# Mutating a nanobody along the edge of a ParE-like toxin

The target was a ParE-like toxin domain protein from a bacterial type II toxin-antitoxin system. The nanobody covered its N-terminal strand, the start of the helix that follows, and a neighboring hairpin. This surface offered exposed backbone and a hydrophobic patch flanked by charged side chains.

Target sequence: MYEIFLTNTANKSQKKLDKPLRLKIKDSLTQIANDPEGLGEKLTSPLTNIYSHHIKYTGKEFRIAYSIDTDNLIVIVHLIAAHENFYKKLKLLIDR

Starting nanobody: EVQLVESGGGVVQPGRSLRLSCAASGFTISSYAMHWVRQAPGKGLEWIGNIARRGRTFYNPSLKSLVTISRDDSTNTLYLQMNSLRAEDTAIYYCARPKLPGVFVSGPDPEDYYWGKGTLVTVSS

Here is the predicted structure of the unmutated complex.
Amino acid sequence: MYEIFLTNTANKSQKKLDKPLRLKIKDSLTQIANDPEGLGEKLTSPLTNIYSHHIKYTGKEFRIAYSIDTDNLIVIVHLIAAHENFYKKLKLLIDR
Amino acid sequence: EVQLVESGGGVVQPGRSLRLSCAASGFTISSYAMHWVRQAPGKGLEWIGNIARRGRTFYNPSLKSLVTISRDDSTNTLYLQMNSLRAEDTAIYYCARPKLPGVFVSGPDPEDYYWGKGTLVTVSS
């Protein structure tokens, strides 16, 4: 079972969400930790080696972007956000 | 049963280096992600960084060039090396362990972690 590391950006963004959504995100992170390569969709260039997991909540879609460090058994969560501007925000984080 | 004891704090001159220690008891230090966090006078908690179970480290980007986290599994001890200390590095420094293995964050919430009592570092000319 992988460790889950939330980056500063991911942690700050999930703290702004309401409690029921934060609980749903926690459940999704547990599932990702059990099968990170099977659960998420692998994104394509230029976001290579990044996975996205989708959450539906109150008619809206939220996404969890993560990468996998298989040598250290760590899932690194880069972003948790609504689908609007998700890829734009993610590109800015990854290009750094 | 879980205990974290920080040491190595004191008064240091600006520009100097300092290494802090965190002696862990009641658990095996390599079984959890371990964190360093600090609190400057009158300010909130600031996450410094962590070391994951297999030894990979993550750092607060604003401090990354100034700090190094390591651990010694044979002595069950966590370390924080700080270089080029400045007046704004004056703070109480804490080590922290998540209560549950498996998830760790760059900004630990106090209720989800075990904390030491802290060690004071004062950077003063």
């Amino acid at each position: 079972m992988y460790e889950i590391f939330l980056t500063n950006t991911a942690n700050k963004s999930q703290k702004k969400l309401d409690k029921p959504l934060r609980l749903k995100i926690k459940d999704s992170l547990t599932q990702i930790a059990n099968d990170p390569e099977g659960l998420g969709e692998k994104l394509t260039s230029p976001l290579t080696n990044i996975y996205s997991h989708h959450i539906k909540y109150t008619g809206k879609e939220f996404r969890i972007a993560y990468s996998i460090d298989t040598d250290n058994l760590i899932v690194i969560v880069h972003l948790i956000a609504a689908h609007e501007n998700f890829y734009k925000k993610l590109k800015l984080l990854i290009d750094r | 049963e879980v205990q974290l004891v920080e040491s190595g704090g004191g008064v240091v001159q600006p520009g100097r280096s300092l290494r802090l220690s965190c002696a862990a008891s009641g658990f095996t230090i390599s079984s959890y992600a371990m964190h360093w966090v600090r609190q400057a006078p009158g300010k909130g908690l600031e996450w410094i960084g962590n070391i994951a179970r297999r030894g990979r480290t993550f750092y607060n980007p604003s401090l990354k060039s100034l700090v190094t986290i390591s651990r010694d599994d044979s002595t069950n001890t966590l370390y924080l090396q700080m270089n080029s200390l400045r007046a704004e590095d004056t703070a109480i420094y804490y080590c922290a362990r998540p209560k549950l293995p498996g998830v760790f964050v760059s900004g630990p919430d106090p209720e989800d972690y075990y904390w030491g009592k802290g060690t004071l570092v004062t950077v003063s000319s």

All structures and binding effects here were computed rather than measured, and may be mistaken.

Residues are numbered sequentially along each chain, without an antibody scheme. At the start, the nanobody's CDR3 loop paired with the target strand at I4 and L6, while CDR2 lay over target E3, F5 and the hairpin from D69 to I76. Every mutation was made in the nanobody, on the best version so far, called the working design.

## 1. F104->Y/V105->S

In CDR3, F104 lay against target E3, I4 and F5 and paired its backbone with I4 and L6. V105 touched target L6 and N11. Predicted affinity increased, and this became the working design. Y104 kept the backbone pairing and added a hydrogen bond to E3, while S105 touched the same residues as valine. The tyrosine hydroxyl is a plausible source of the gain, though neither mutation was tested alone.

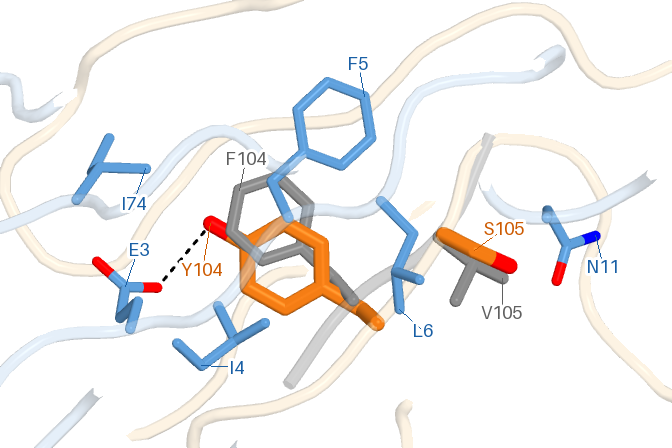
F104->Y/V105->S near target E3, F5, L6 and N11, with old side chains gray, new ones orange and target residues blue. In every panel, a dashed line is a polar contact in that particular model; only those that persist from model to model count as bonds in the text.

## 2. R54->N

R54 in CDR2 rested on target N72 and L73 and hydrogen-bonded to the backbone of D71. With asparagine, predicted affinity decreased sharply. N54 kept only a hydrogen bond, now to the N72 backbone, and was probably too short to cover the hairpin's tip.

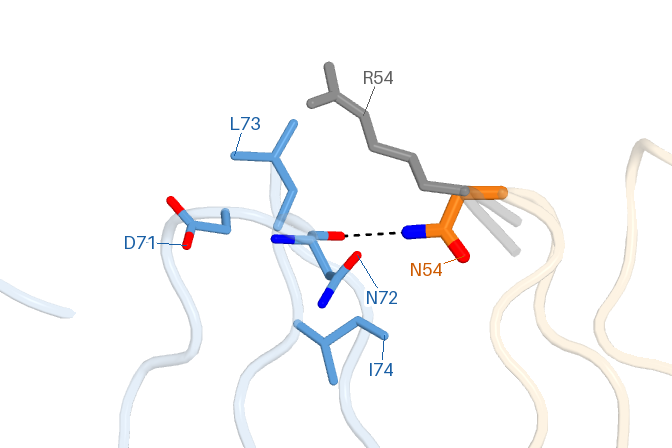
R54->N beside target D71, N72 and L73.

## 3. F58->T/Y104->K

F58 in CDR2 covered the target's hydrophobic patch of F5, I74 and I76, and Y104 met E3 and F5. The pair caused a large decrease in predicted affinity. No reliable bound arrangement emerged, so the new contacts are unknown. Removing both rings may have left F5 poorly covered.

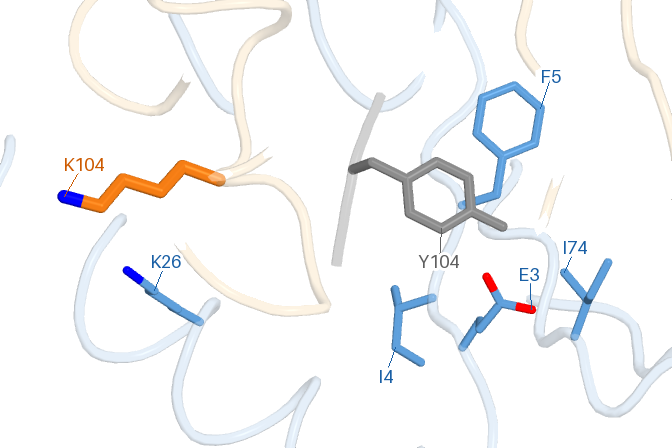
Y104->K laid onto the earlier design's pose, near target E3, I4 and F5.

## 4. L100->E/S105->I

L100 in CDR3 had no consistent contact with the target, while S105 touched target L6 and N11. Predicted affinity decreased. E100 found no lasting partner and I105 kept serine's neighbors, but Y104 lost its hydrogen bond to target E3. Extra bulk at 105 may have nudged the tyrosine, although E100 could also have contributed.

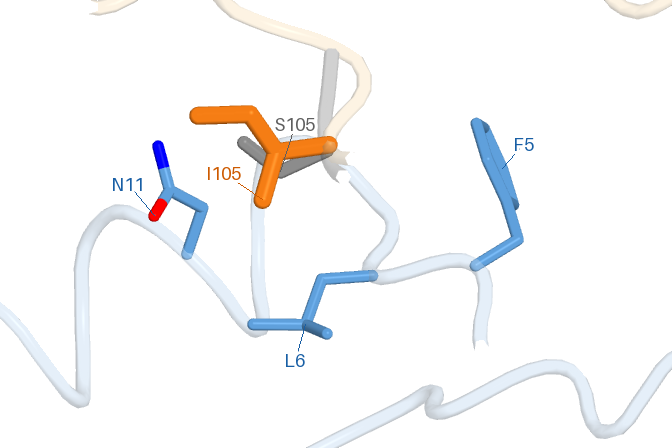
S105->I beside target F5, L6 and N11.

## 5. S105->Q

Here S105, next to target L6 and N11, changed alone. The result was a decrease in predicted affinity. Glutamine kept those contacts and the nanobody's S106 gained one with target N8, but the bond from Y104 to target E3 vanished again. This suggests that larger side chains at 105 disturb their neighbor, even when polar.

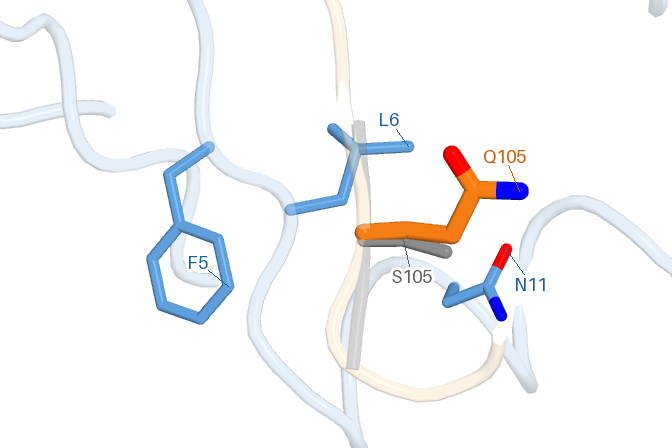
S105->Q beside target F5, L6 and N11.

## 6. R54->N/G102->R

R54 covered the target's hairpin tip, and G102 in CDR3 made a backbone hydrogen bond with target I4. Predicted affinity decreased steeply, and the nanobody could not be placed with confidence. R54->N had already been costly alone, so this says little about arginine at 102.

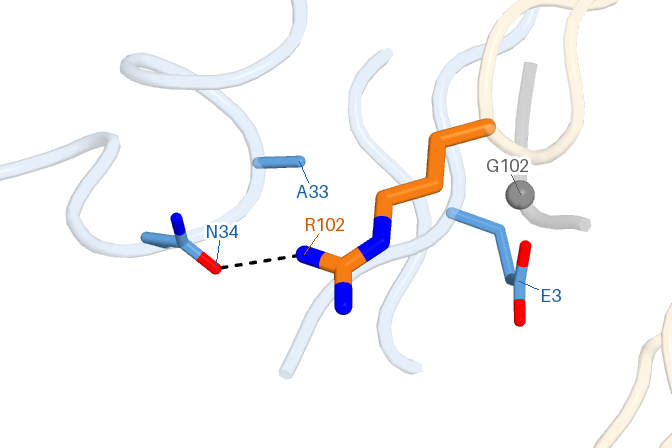
G102->R with target E3, A33 and N34.

## 7. G107->P

The backbone of G107 in CDR3 hydrogen-bonded to N11 on the target helix. Proline decreased predicted affinity. It only grazed N8 and N11, and Y104 lost its bond to target E3, despite some new contacts nearby. Proline's rigid ring and missing backbone NH probably suited this spot poorly.

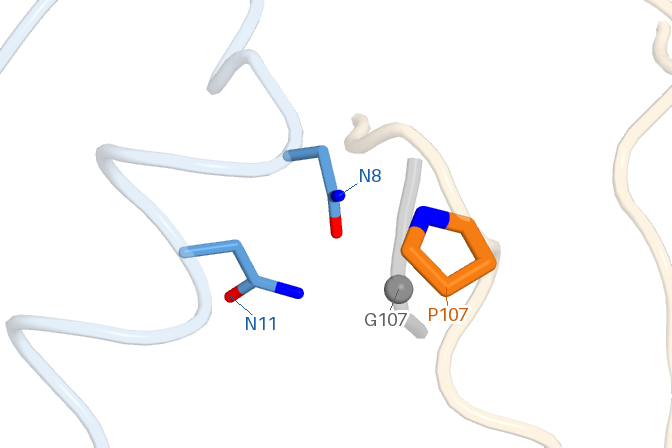
G107->P next to target N8 and N11.

## 8. R56->H/Y104->R

R56 in CDR2 formed a salt bridge with target D69 and leaned on N72 and I74, while Y104 sat against target E3 and F5. A large decrease in predicted affinity followed, with no trustworthy pose to inspect. Losing the salt bridge, the aromatic ring or both could account for it.

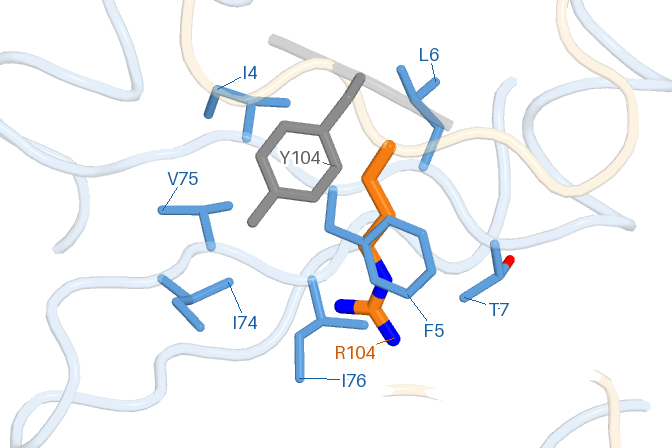
Y104->R laid onto the earlier design's pose, near target I4, F5 and I74.

## 9. F58->W/V103->A

F58 lay on target F5, I74 and I76, and V103 in CDR3 on target I4. Predicted affinity decreased greatly. W58 lost I74 despite its larger ring, and A103 hardly reached I4, although Y104 now touched it. Either mutation could have loosened the hydrophobic fit.

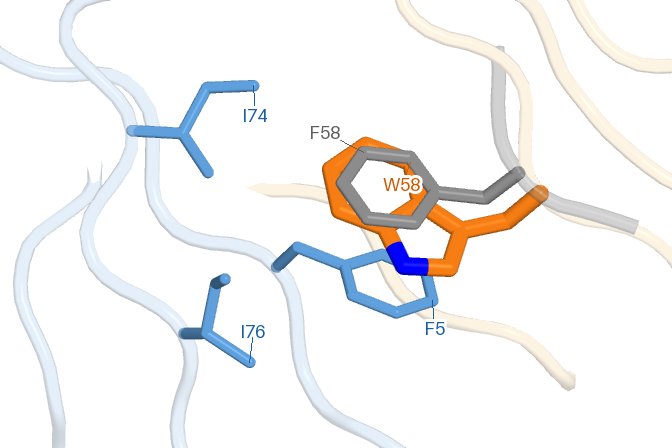
F58->W at target F5, I74 and I76.

## 10. F58->Q/Y104->H

F58 covered the hydrophobic patch, and Y104 touched target F5 while bonding to E3. Replacing them decreased predicted affinity by a wide margin. H104 preserved tyrosine's contacts, but Q58 kept only F5, and the nanobody's R54 let go of target D71 and N72. That points toward position 58 as the likelier cause, without isolating it.

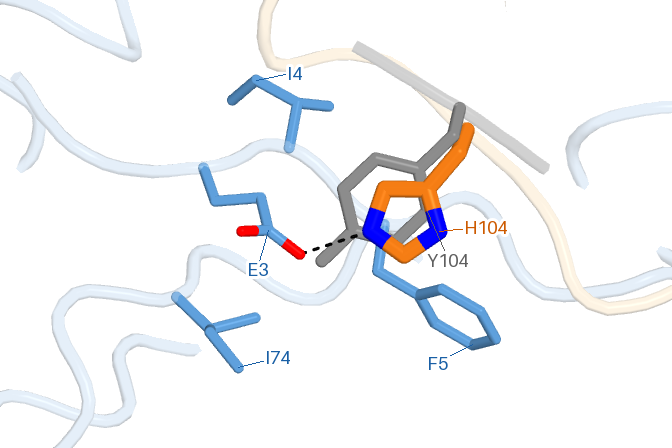
Y104->H among target E3, I4, F5 and I74.

## 11. R56->N

R56 paired its charge with target D69 and stretched across N72 and I74. Predicted affinity showed a steep decrease. N56 touched only N72, which neighboring R54 no longer reached. Arginine's charge and length probably both mattered at the hairpin.

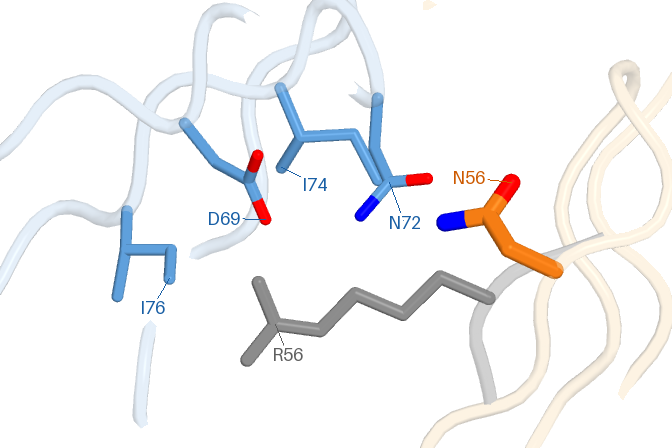
R56->N with target D69, N72 and I74.

## 12. G102->N

G102 held target I4 through a backbone hydrogen bond. Asparagine increased predicted affinity and joined Y104 and S105 in the working design. N102 made the same bond, so its contacts do not explain the gain. One possibility is that replacing flexible glycine steadied the loop.

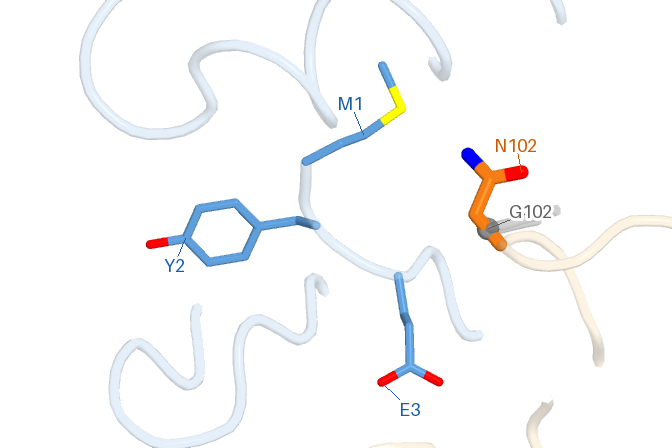
G102->N near target M1, Y2 and E3.

## 13. S106->R

S106 in CDR3 touched target F5, paired its backbone with L6 and hydrogen-bonded to the backbone of N8. Arginine brought a large decrease in predicted affinity. R106 lay against F5 and N8, but the hydrogen bonds were gone. Its bulk probably pried this end of the loop off the strand.

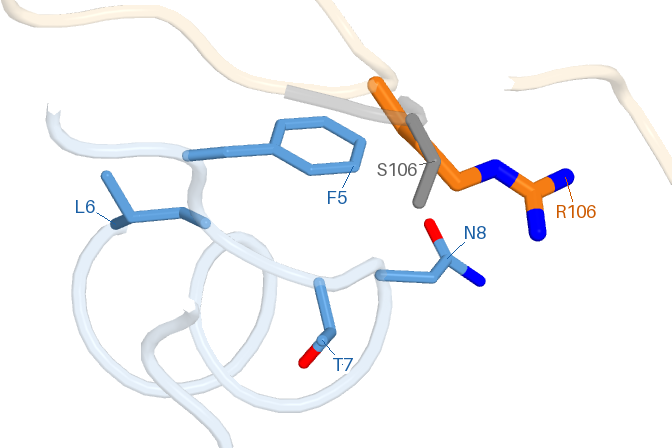
S106->R along target F5, L6, T7 and N8.

## 14. N102->Y/V103->A

N102 bonded to the backbone of target I4, and V103 rested against the same residue. Predicted affinity decreased sharply. Y102 touched target M1, and the I4 backbone bond passed to A103. This hints that the loop slipped along the strand, though either mutation could be responsible.

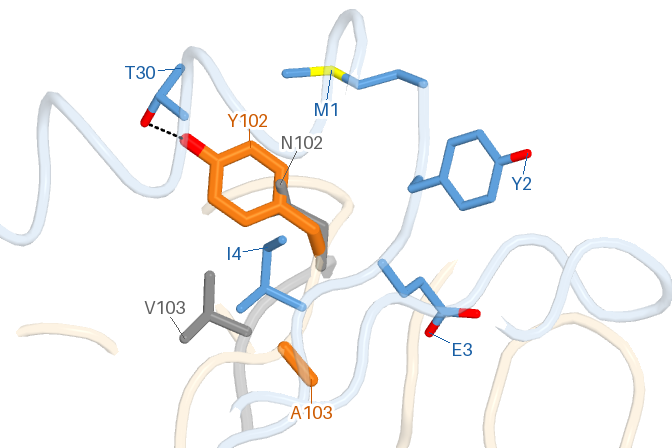
N102->Y/V103->A near target M1, Y2, E3 and I4.

## 15. F58->V/S105->N

F58 covered the hydrophobic patch. S105 touched target L6 and N11 and, in this working design, also hydrogen-bonded to N11. The decrease in predicted affinity was large. V58 made no lasting contact, and framework residue W47 lost target F5.

N105 stayed beside L6 and N11 without serine's hydrogen bond, and the bonds from Y104 to target E3 and from S106 to target L6 also disappeared. An uncovered patch and crowding at 105 may both have contributed.

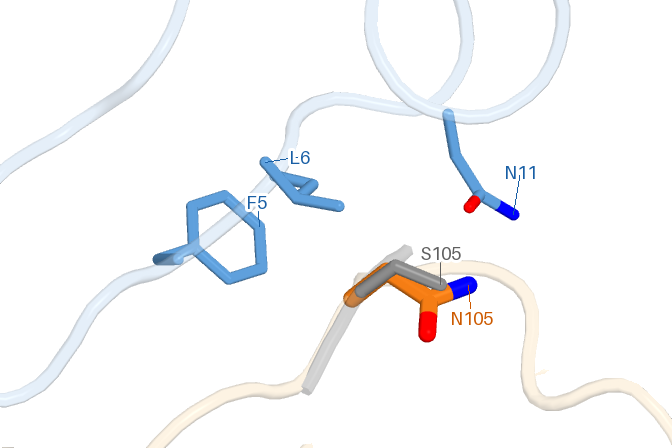
S105->N beside target F5, L6 and N11.

## 16. A52->H/Y104->V

A52 in CDR2 touched target I74, and Y104's side chain engaged target E3 and F5. Predicted affinity decreased. H52 reached E3, F5 and I74 and hydrogen-bonded to E3. V104 kept its backbone pairing and F5 but lost E3, and S105 lost its bond to target N11. Histidine may have partly filled the role that tyrosine left.

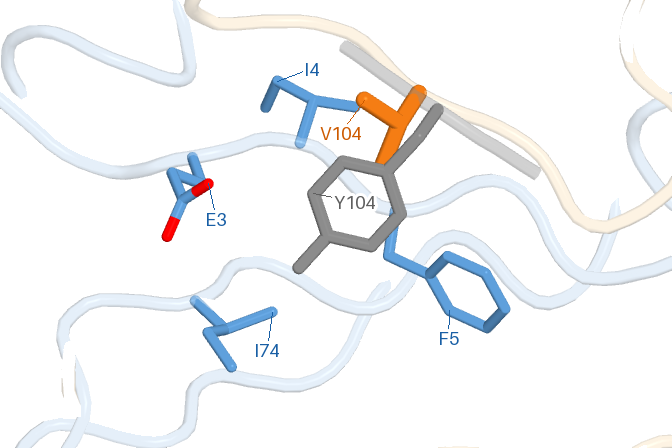
Y104->V among target E3, I4, F5 and I74.

## 17. V103->I

V103 sat against target I4. Isoleucine left predicted affinity essentially unchanged, so valine stayed. I103 made the same contact, suggesting room for an extra carbon but little to gain from it.

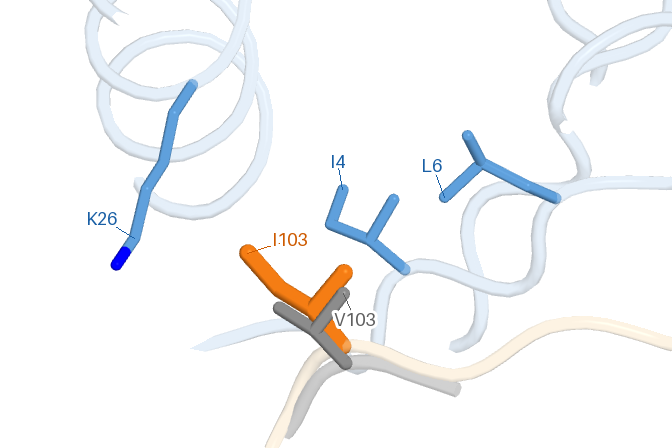
V103->I with target I4, L6 and K26.

## 18. L100->D/G107->D

L100 had no regular partner on the target, and G107 bonded to target N11 through its backbone. Predicted affinity increased, and both aspartates entered the working design. D107 settled against target N8, N11 and K12, hydrogen-bonding to N11 and forming a salt bridge with K12. D100 merely brushed target K26, and S105 lost its bond to N11. The contacts suggest D107 mattered more, but either negative charge could have suited the nearby lysines.

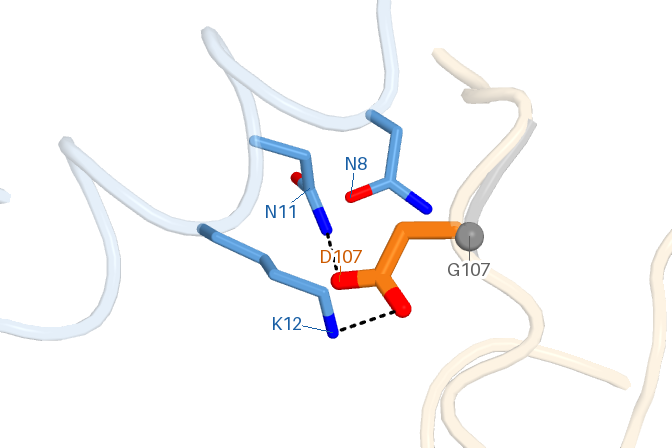
G107->D next to target N8, N11 and K12.

## 19. N102->P

N102 was linked to target I4 by a backbone hydrogen bond. With proline, predicted affinity decreased greatly. P102 kept that bond and touched target A33, and V103 gained target L6 and L29. Farther along, however, D107 lost target N8 and N11. Proline may have bent the loop in a way that cost more than the new contacts returned.

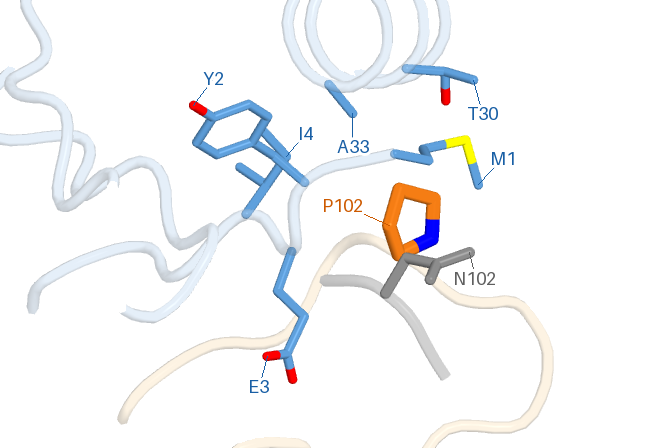
N102->P near target E3, I4, T30 and A33.

## The final design

Design 18 was the best overall, with predicted affinity far above the start and a confidently modelled interface. It carried L100->D/G102->N/F104->Y/V105->S/G107->D.

Final nanobody: EVQLVESGGGVVQPGRSLRLSCAASGFTISSYAMHWVRQAPGKGLEWIGNIARRGRTFYNPSLKSLVTISRDDSTNTLYLQMNSLRAEDTAIYYCARPKDPNVYSSDPDPEDYYWGKGTLVTVSS

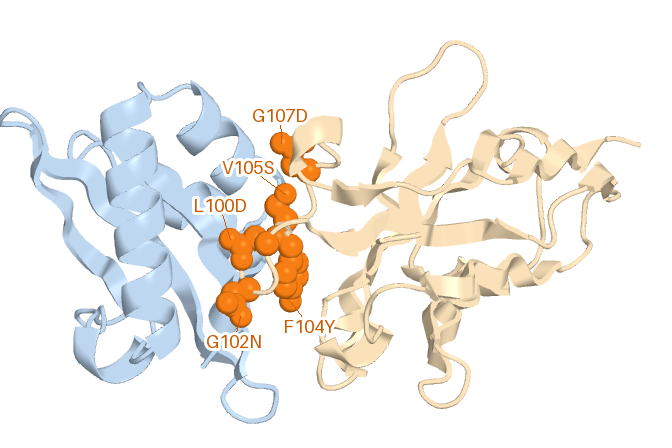
The final complex, with the target pale blue, the nanobody pale orange and side chains that differ from the start as orange spheres.

## What this target wants from a binder

The predictions favor a CDR3 that pairs its backbone with target I4 and L6 through positions 102, 104 and 106. Along it, they prefer asparagine at 102, valine or isoleucine at 103, tyrosine at 104 to meet target E3 and F5, and small serines at 105 and 106. Acidic side chains suit the helix, where D107 paired with target K12, and the nanobody's D109, E111 and D112 with target K15.

In CDR2, they favor phenylalanine at 58 over target F5, I74 and I76, although its replacements were only tried alongside other mutations. Long arginines suit 54 and 56, the first covering the hairpin's tip and the second reaching target D69.

The predictions argue against shortening those arginines, adding bulk at 105 or 106, and placing proline at 102 or 107.